The target was the OCT domain of the GTPase Obg from Chloroflexus aurantiacus: LPEVDENAFTIEREGEAFRVRGIKIERLIAMSNLDQDEALDRIQRVLEASGINEALIAAGVQDGDLVRIGRAELVWDD

The starting design was an 85-residue minibinder: MSEKKKSLILEYIREAIRAFSKKLKEEKGLSPKERLRIKRRFKRRLKEVVKELKKMPEEELEALLKSGKYEEEIEKIIEEVMEEN

Co-folded model of the target and the binder:
């Protein structure tokens, strides 16, 4: 069977927003209750640890831009 | 919470973050330490405001955004955060 890198991700522009795709991060989003602060904190830590935050910065993300991951819409700051 | 209300809160957050970022960049005389402190206060204050927006009836929130009154609220939040106390 082909080996799948669950840690791989891509970033694409969706209008003025950024769309992040990846098996691991999308699964985390799907399993999370986004109304909980603790879930949002965990997601932020994973985005940092996975290098997605660095990639978004390299792609030109600015404060106030939307970042879409699965069903989540997050607002970039810092 | 409805999808519409979530979208309205998201719009408020976006505008608040953009206005704050612009104001902070315009302040040329702040040290890196002062900038960090102000950013931390803004994030804390915004989190409090979002909790209040979640309690607000959807009709009221929609009127707040359509009327433009949220801009005045955001300006007050930013002024409060920029003050050192």
């Amino acid at each position: 069977l082909p080996e799948v890198d669950e840690n791989a991700f891509t970033i694409e522009r969706e209008g003025e927003a950024f769309r992040v795709r990846g098996i691991k991060i999308e699964r985390l989003i799907a399993m999370s209750n986004l109304d909980q602060d603790e879930a949002l904190d965990r997601i932020q830590r994973v985005l940092e640890a996975s290098g997605i935050n660095e990639a978004l910065i390299a792609a030109g993300v600015q404060d106030g831009d939307l970042v879409r991951i699965g069903r989540a819409e997050l607002v970039w700051d810092d | 919470m409805s999808e519409k209300k979530k979208s309205l809160i998201l719009e408020y957050i976006r505008e608040a973050i953009r206005a704050f970022s612009k104001k902070l960049k315009e302040e040329k005389g702040l040290s890196p330490k002062e900038r960090l402190r102000i950013k931390r206060r803004f994030k804390r204050r915004l989190k409090e405001v979002v909790k209040e927006l979640k309690k607000m009836p959807e009709e009221e929130l929609e009127a707040l955004l359509k009327s433009g009154k949220y801009e005045e609220e955001i300006e007050k939040i930013i002024e409060e955060v920029m003050e050192e106390n």

The site included a strand surface formed by the target's Gly64, Leu66, Glu73 and Val75, flanked by the loop residues Asp63, Asp77 and Asp78. Another acidic patch held Asp35, Asp37 and Asp41, alongside Leu40. The binder's first helix lay against the strands through Leu10, Ile13, Arg14, Ile17, Arg18 and Ser21, while its second helix paired Lys39 with the target's Asp78. All structures, and all verdicts on whether binding rose, fell or held, came from computation rather than measurement.

## Trial 1: positions 10 and 18

With p.Leu10Asn/p.Arg18Thr, the modelled interaction got much weaker, and the binder could not be placed reliably. Leu10 had rested against the target's Leu66, Glu73 and Val75, and Arg18 against Gly64. Polar asparagine probably suited that largely greasy patch poorly, although either substitution could have been responsible.

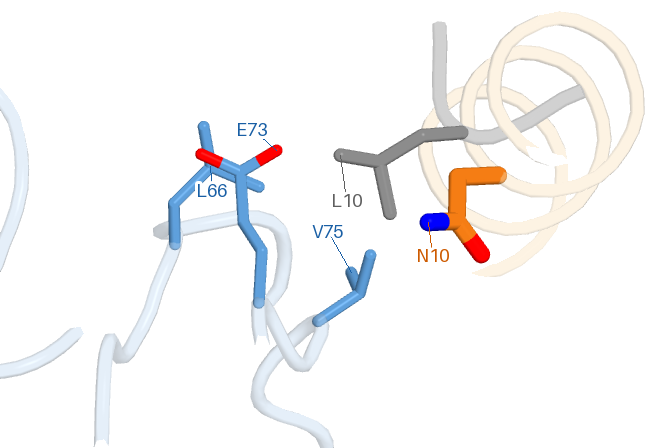
The p.Leu10Asn substitution beside the target's Leu66, Glu73 and Val75, with the old side chain gray, the new one orange and target residues blue. Dashes in these pictures mark polar contacts in a single prediction; the text follows the consensus of the predictions, so the two can differ.

## Trial 2: positions 7, 10 and 48

The combination p.Ser7Arg/p.Leu10Ile/p.Glu48Lys was predicted to boost binding. Ile10 retained only the contact with the target's Glu73, and positions 7 and 48 made no lasting contact before or after, so the contacts did not explain the gain. Added positive charge may have complemented the acidic target. All three substitutions entered the working design.

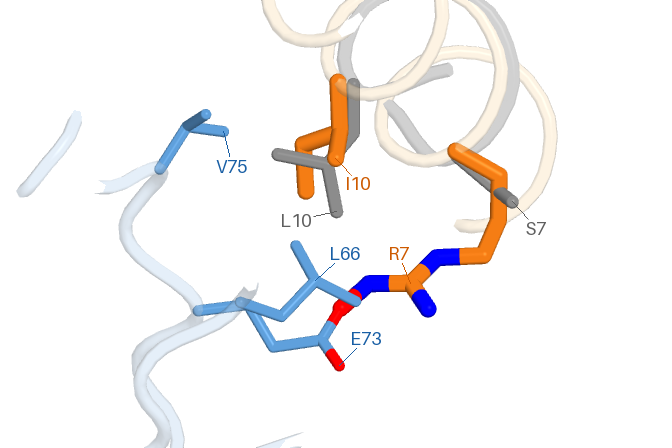
The p.Ser7Arg/p.Leu10Ile substitutions with the target's Leu66, Glu73 and Val75.

## Trial 3: position 51

After p.Lys51Glu, computed binding stayed about the same. Lys51, on the second helix, had formed a salt bridge with the target's Asp37, whereas glutamate found no stable partner. That bridge apparently contributed little. The working design kept lysine.

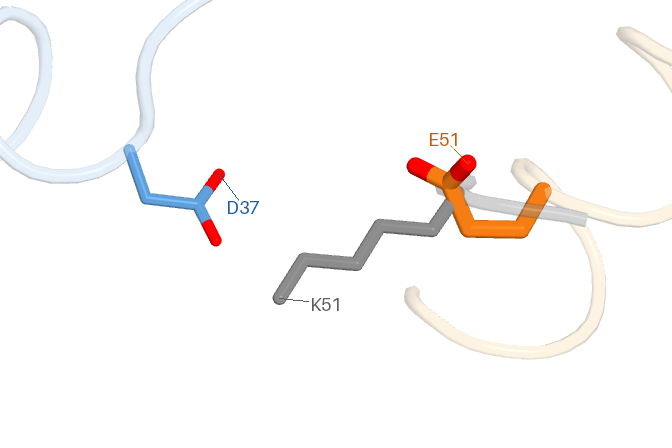
The p.Lys51Glu substitution near the target's Asp37.

## Trial 4: positions 7, 18 and 21

The variant p.Arg7Met/p.Arg18Tyr/p.Ser21Val was predicted to bind far more weakly, with no dependable binding position. Arg7 had lacked a regular partner and Arg18 had only grazed the target's Asp63 to Asp65, but Ser21 had hydrogen-bonded to Asp63. Valine has no hydroxyl for that bond, a plausible cost alongside the removal of two positive charges.

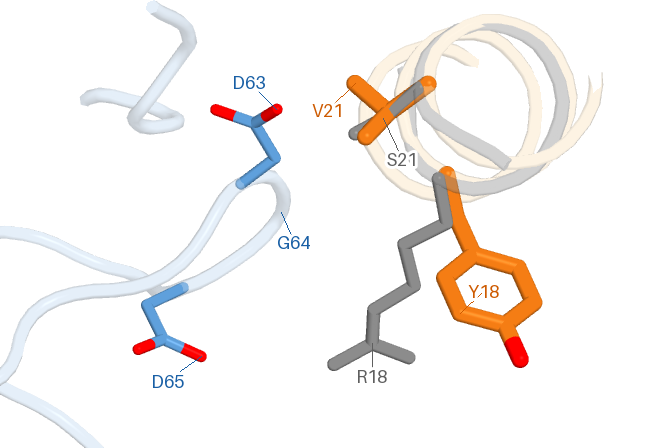
The p.Arg18Tyr/p.Ser21Val substitutions laid onto the earlier design's pose, beside the target's Asp63, Gly64 and Asp65.

## Trial 5: position 47

With p.Lys47Arg, the modelled interface improved. Lys47, on the second helix, had formed a salt bridge with the target's Asp41. Arginine preserved it and also leaned against Leu40, suggesting that its longer reach and flat guanidinium group combined charge pairing with packing. Arg47 joined the working design.

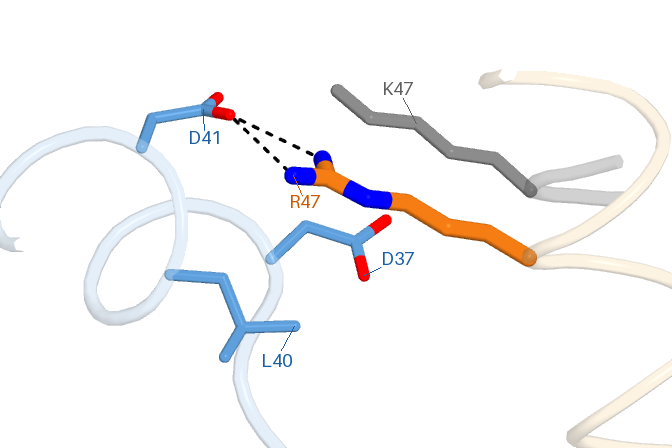
The p.Lys47Arg substitution with the target's Asp37, Leu40 and Asp41.

## Trial 6: positions 10 and 13

Computed binding went down sharply with p.Ile10Leu/p.Ile13Trp. Leu10 touched the target's Leu66 as well as Glu73, and Trp13 sat against Val75 as isoleucine had. The binder's Lys39 also gained a hydrogen bond to the target's Asp78 backbone, and Lys43 settled against Asp77. These contacts did not account for the decline, though tryptophan may have been too bulky. The working design stood.

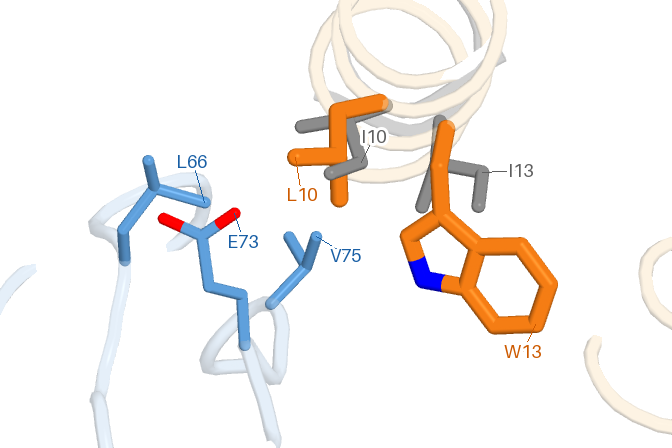
The p.Ile10Leu/p.Ile13Trp substitutions with the target's Leu66, Glu73 and Val75.

## Trial 7: positions 13, 14 and 51

Introducing p.Ile13Leu/p.Arg14Tyr/p.Lys51Arg made the modelled interaction far weaker and left the binder's placement uncertain. Arg14 had hydrogen-bonded to the target's Gly64 backbone while lying across Leu66 and Val75, an arrangement that rigid tyrosine would struggle to copy. The other swaps, facing the target's Val75 and Asp37, were chemically milder, making position 14 the likeliest cause, though it was not isolated.

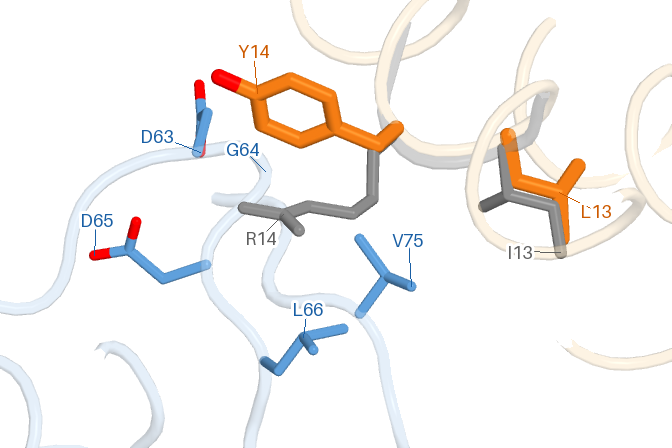
The p.Ile13Leu/p.Arg14Tyr substitutions laid onto the earlier design's pose, beside the target's Asp63 to Leu66 and Val75.

## Trial 8: position 43

On its own, p.Lys43Phe was predicted to diminish binding greatly, and no convincing complex emerged. Lys43, on the second helix, had formed a salt bridge with the target's Asp77. Phenylalanine removed the charge and offered a large nonpolar ring to an acidic loop, probably a poor match on both grounds.

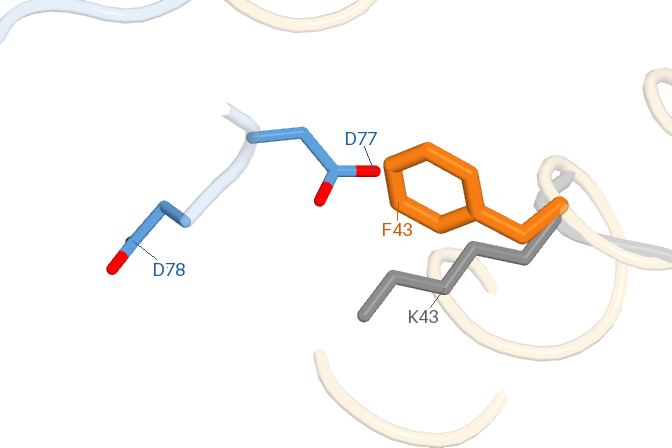
The p.Lys43Phe substitution laid onto the earlier design's pose, near the target's Asp77 and Asp78.

## Trial 9: positions 14 and 18

The modelled interface deteriorated severely with p.Arg14Leu/p.Arg18Met, and the binder's position became doubtful. Leucine could in principle cover the target's Leu66 and Val75, but its side chain could not reproduce Arg14's hydrogen bond to Gly64. Arg18 had merely brushed the target's Asp63 and Gly64, though losing its charge may also have mattered.

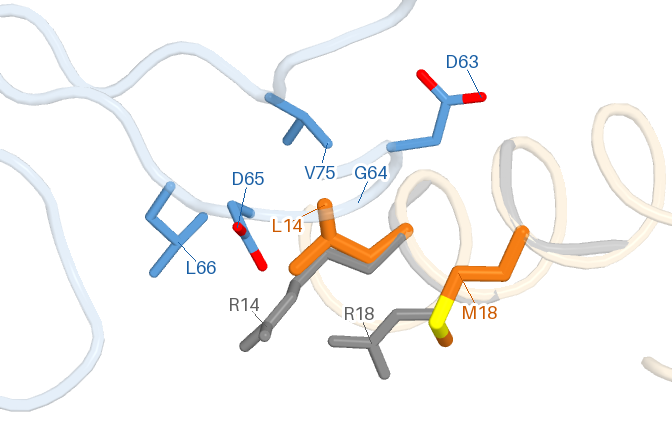
The p.Arg14Leu/p.Arg18Met substitutions laid onto the earlier design's pose, beside the target's Asp63 to Leu66 and Val75.

## Trial 10: positions 18, 47 and 69

For p.Arg18Lys/p.Arg47Lys/p.Lys69Gly, computed binding went down steeply. Lys47 only skimmed the target's Asp37, giving up arginine's hold on Leu40 and Asp41. The binder's Ile10 also lost the target's Glu73, and Lys54 its salt bridge with Asp35. Position 18 remained marginal, and position 69 had no stable contact either way, though glycine could have loosened the fourth helix. The reversion at 47 probably explained only part of the loss.

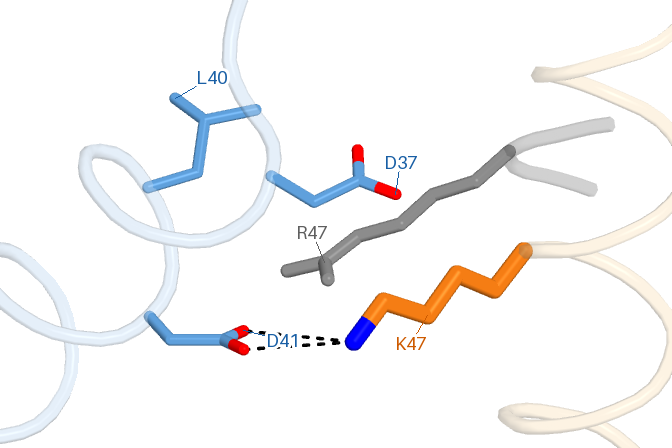
The p.Arg47Lys substitution with the target's Asp37, Leu40 and Asp41.

## Trial 11: position 47

Carrying only p.Arg47Leu, the binder was predicted to bind much more weakly. Leucine made no sustained contact, losing both the salt bridge to the target's Asp41 and the packing against Leu40. It was presumably too short, as well as uncharged, so Arg47 stayed.

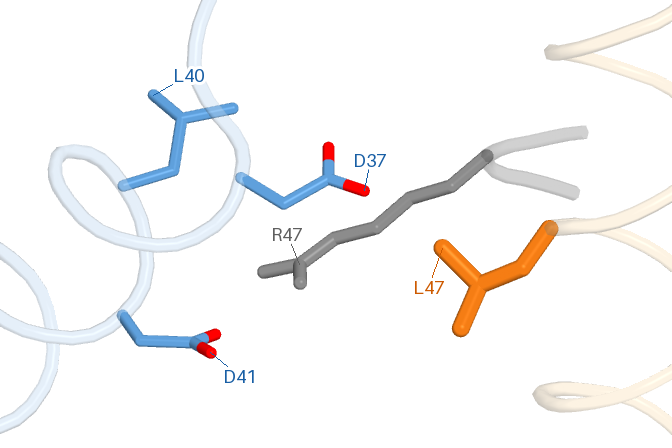
The p.Arg47Leu substitution with the target's Asp37, Leu40 and Asp41.

## Trial 12: positions 21 and 51

The pair p.Ser21Asp/p.Lys51Trp was predicted to diminish binding drastically, with no trustworthy docked arrangement. Aspartate replaced Ser21's hydrogen bond to the target's Asp63 with a likely repulsion. Lys51's bridge to the target's Asp37 had already seemed dispensable, which pointed toward position 21, although tryptophan's bulk could have added its own penalty.

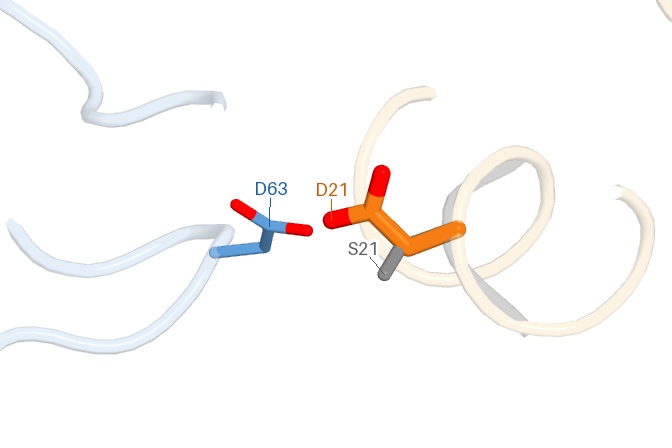
The p.Ser21Asp substitution laid onto the earlier design's pose, beside the target's Asp63.

## Trial 13: position 47

Under p.Arg47His, the modelled interaction got far weaker, and the complex was poorly defined. Histidine is shorter than arginine and mostly neutral at physiological pH, so it probably could neither pair well with the target's Asp41 nor reach Leu40.

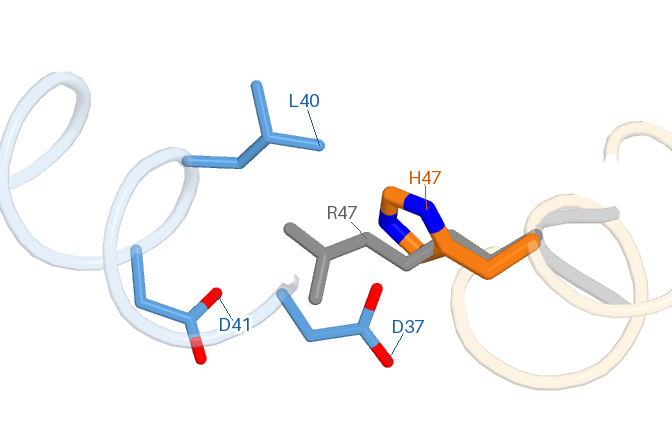
The p.Arg47His substitution laid onto the earlier design's pose, near the target's Asp37, Leu40 and Asp41.

## Trial 14: positions 18 and 47

Computed binding fell a long way with p.Arg18Ser/p.Arg47Val, and the binder found no credible resting place. Short, neutral valine was unlikely to replace Arg47's contacts with the target's Leu40 and Asp41, in keeping with the leucine result. Any effect of serine, near the target's Asp63 and Gly64, could not be separated.

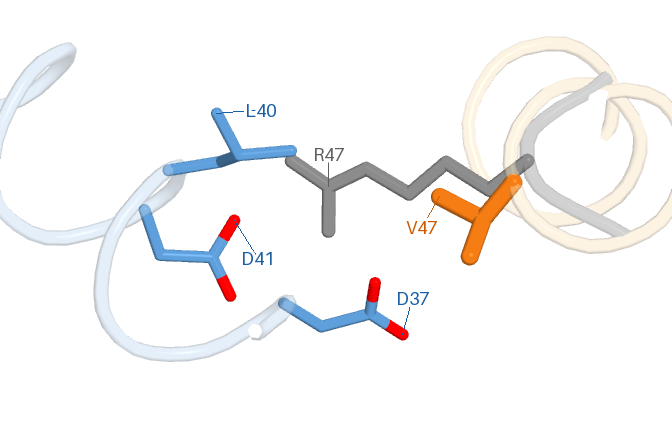
The p.Arg47Val substitution laid onto the earlier design's pose, near the target's Asp37, Leu40 and Asp41.

## Trial 15: positions 10, 14 and 54

With p.Ile10Ala/p.Arg14Ile/p.Lys54Glu, the modelled interface deteriorated badly, leaving the binding geometry unresolved. Alanine offered less surface to the target's Glu73, isoleucine lacked Arg14's hydrogen-bonding group for Gly64, and glutamate reversed the charge that had paired with Asp35. Any of these could have contributed.

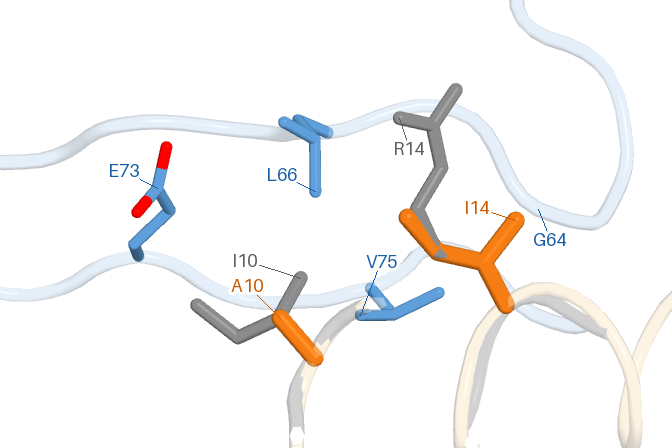
The p.Ile10Ala/p.Arg14Ile substitutions laid onto the earlier design's pose, beside the target's Gly64, Leu66, Glu73 and Val75.

## Trial 16: positions 13 and 17

The variant p.Ile13Glu/p.Ile17Val was predicted to bind more tightly. Glu13 still lay against the target's Val75, presumably through its methylene groups. Val17 kept isoleucine's contacts with the target's Asp63, Val75 and Asp77 and added Gly64. The smaller residue may have let the helix sit closer, but neither substitution was tested alone. Both passed into the working design.

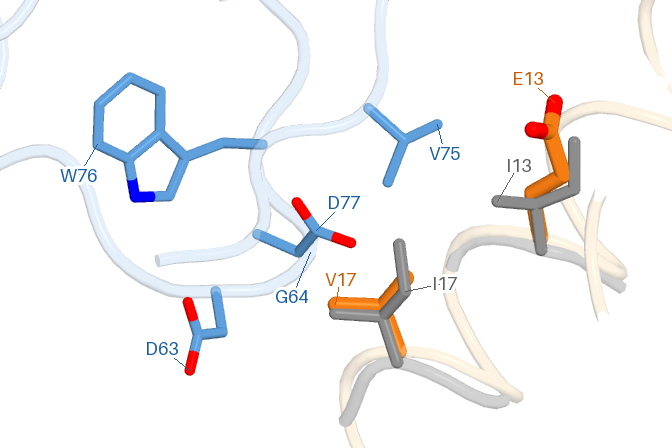
The p.Ile13Glu/p.Ile17Val substitutions with the target's Asp63, Gly64, Val75, Trp76 and Asp77.

## Trial 17: position 47

With p.Arg47Trp, computed binding went down heavily. Tryptophan rested on and hydrogen-bonded to the target's Asp37, abandoning Leu40 and Asp41. The binder's Lys43 gained packing against the target's Asp77, while Arg7 lost a salt bridge it had by then formed with Glu73. The new contacts apparently could not compensate, and arginine was retained.

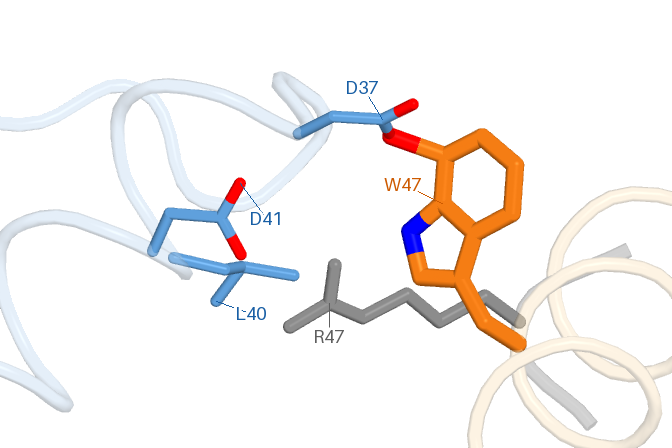
The p.Arg47Trp substitution with the target's Asp37, Leu40 and Asp41.

## What the target wanted

The best design came from trial 16 and carried p.Ser7Arg/p.Ile10's hydrophobic swap (p.Leu10Ile), together with p.Ile13Glu/p.Ile17Val/p.Lys47Arg/p.Glu48Lys. It was predicted to bind far more tightly than the start, through a confidently modelled interface.

Its sequence was: MSEKKKRLIIEYEREAVRAFSKKLKEEKGLSPKERLRIKRRFKRRLRKVVKELKKMPEEELEALLKSGKYEEEIEKIIEEVMEEN

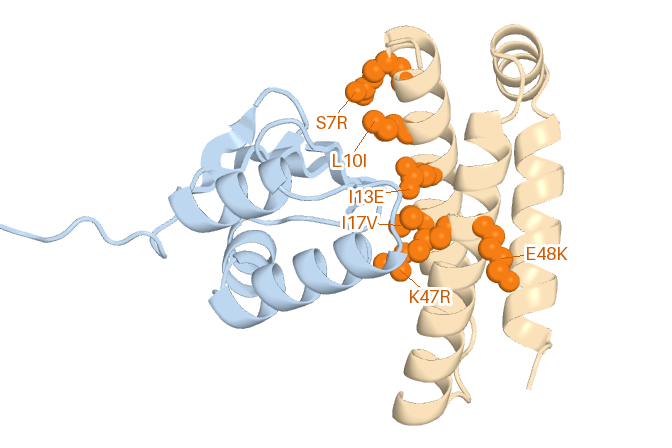
The whole final complex, with the target pale blue, the binder pale orange and side chains differing from the start as orange spheres.

On the first helix, the predictions favored modest hydrophobic side chains, with Ile10 against the target's Leu66 and Glu73, and Val17 against Asp63, Gly64, Val75 and Asp77. Glutamate was accepted at 13, over the target's Val75. Arg14 supplied packing and a hydrogen bond to the target's Gly64 backbone, and Ser21 a small hydrogen-bond donor for Asp63. Arg7 paired with the target's Glu73, despite the nearby like charge of Arg68. Every variant replacing Arg14, Arg18 or Ser21 had much weaker computed binding, though each carried other substitutions too.

On the second helix, the predictions favored positive charge facing the target's aspartates. The clearest preference was arginine at 47, spanning the target's Leu40 and Asp41. Lys54 paired with the target's Asp35, while Lys51's bridge to Asp37 seemed optional. The predictions argued against uncharged residues at 47, phenylalanine in place of Lys43 and, more tentatively, a bulky ring at 13 or an acid at 21.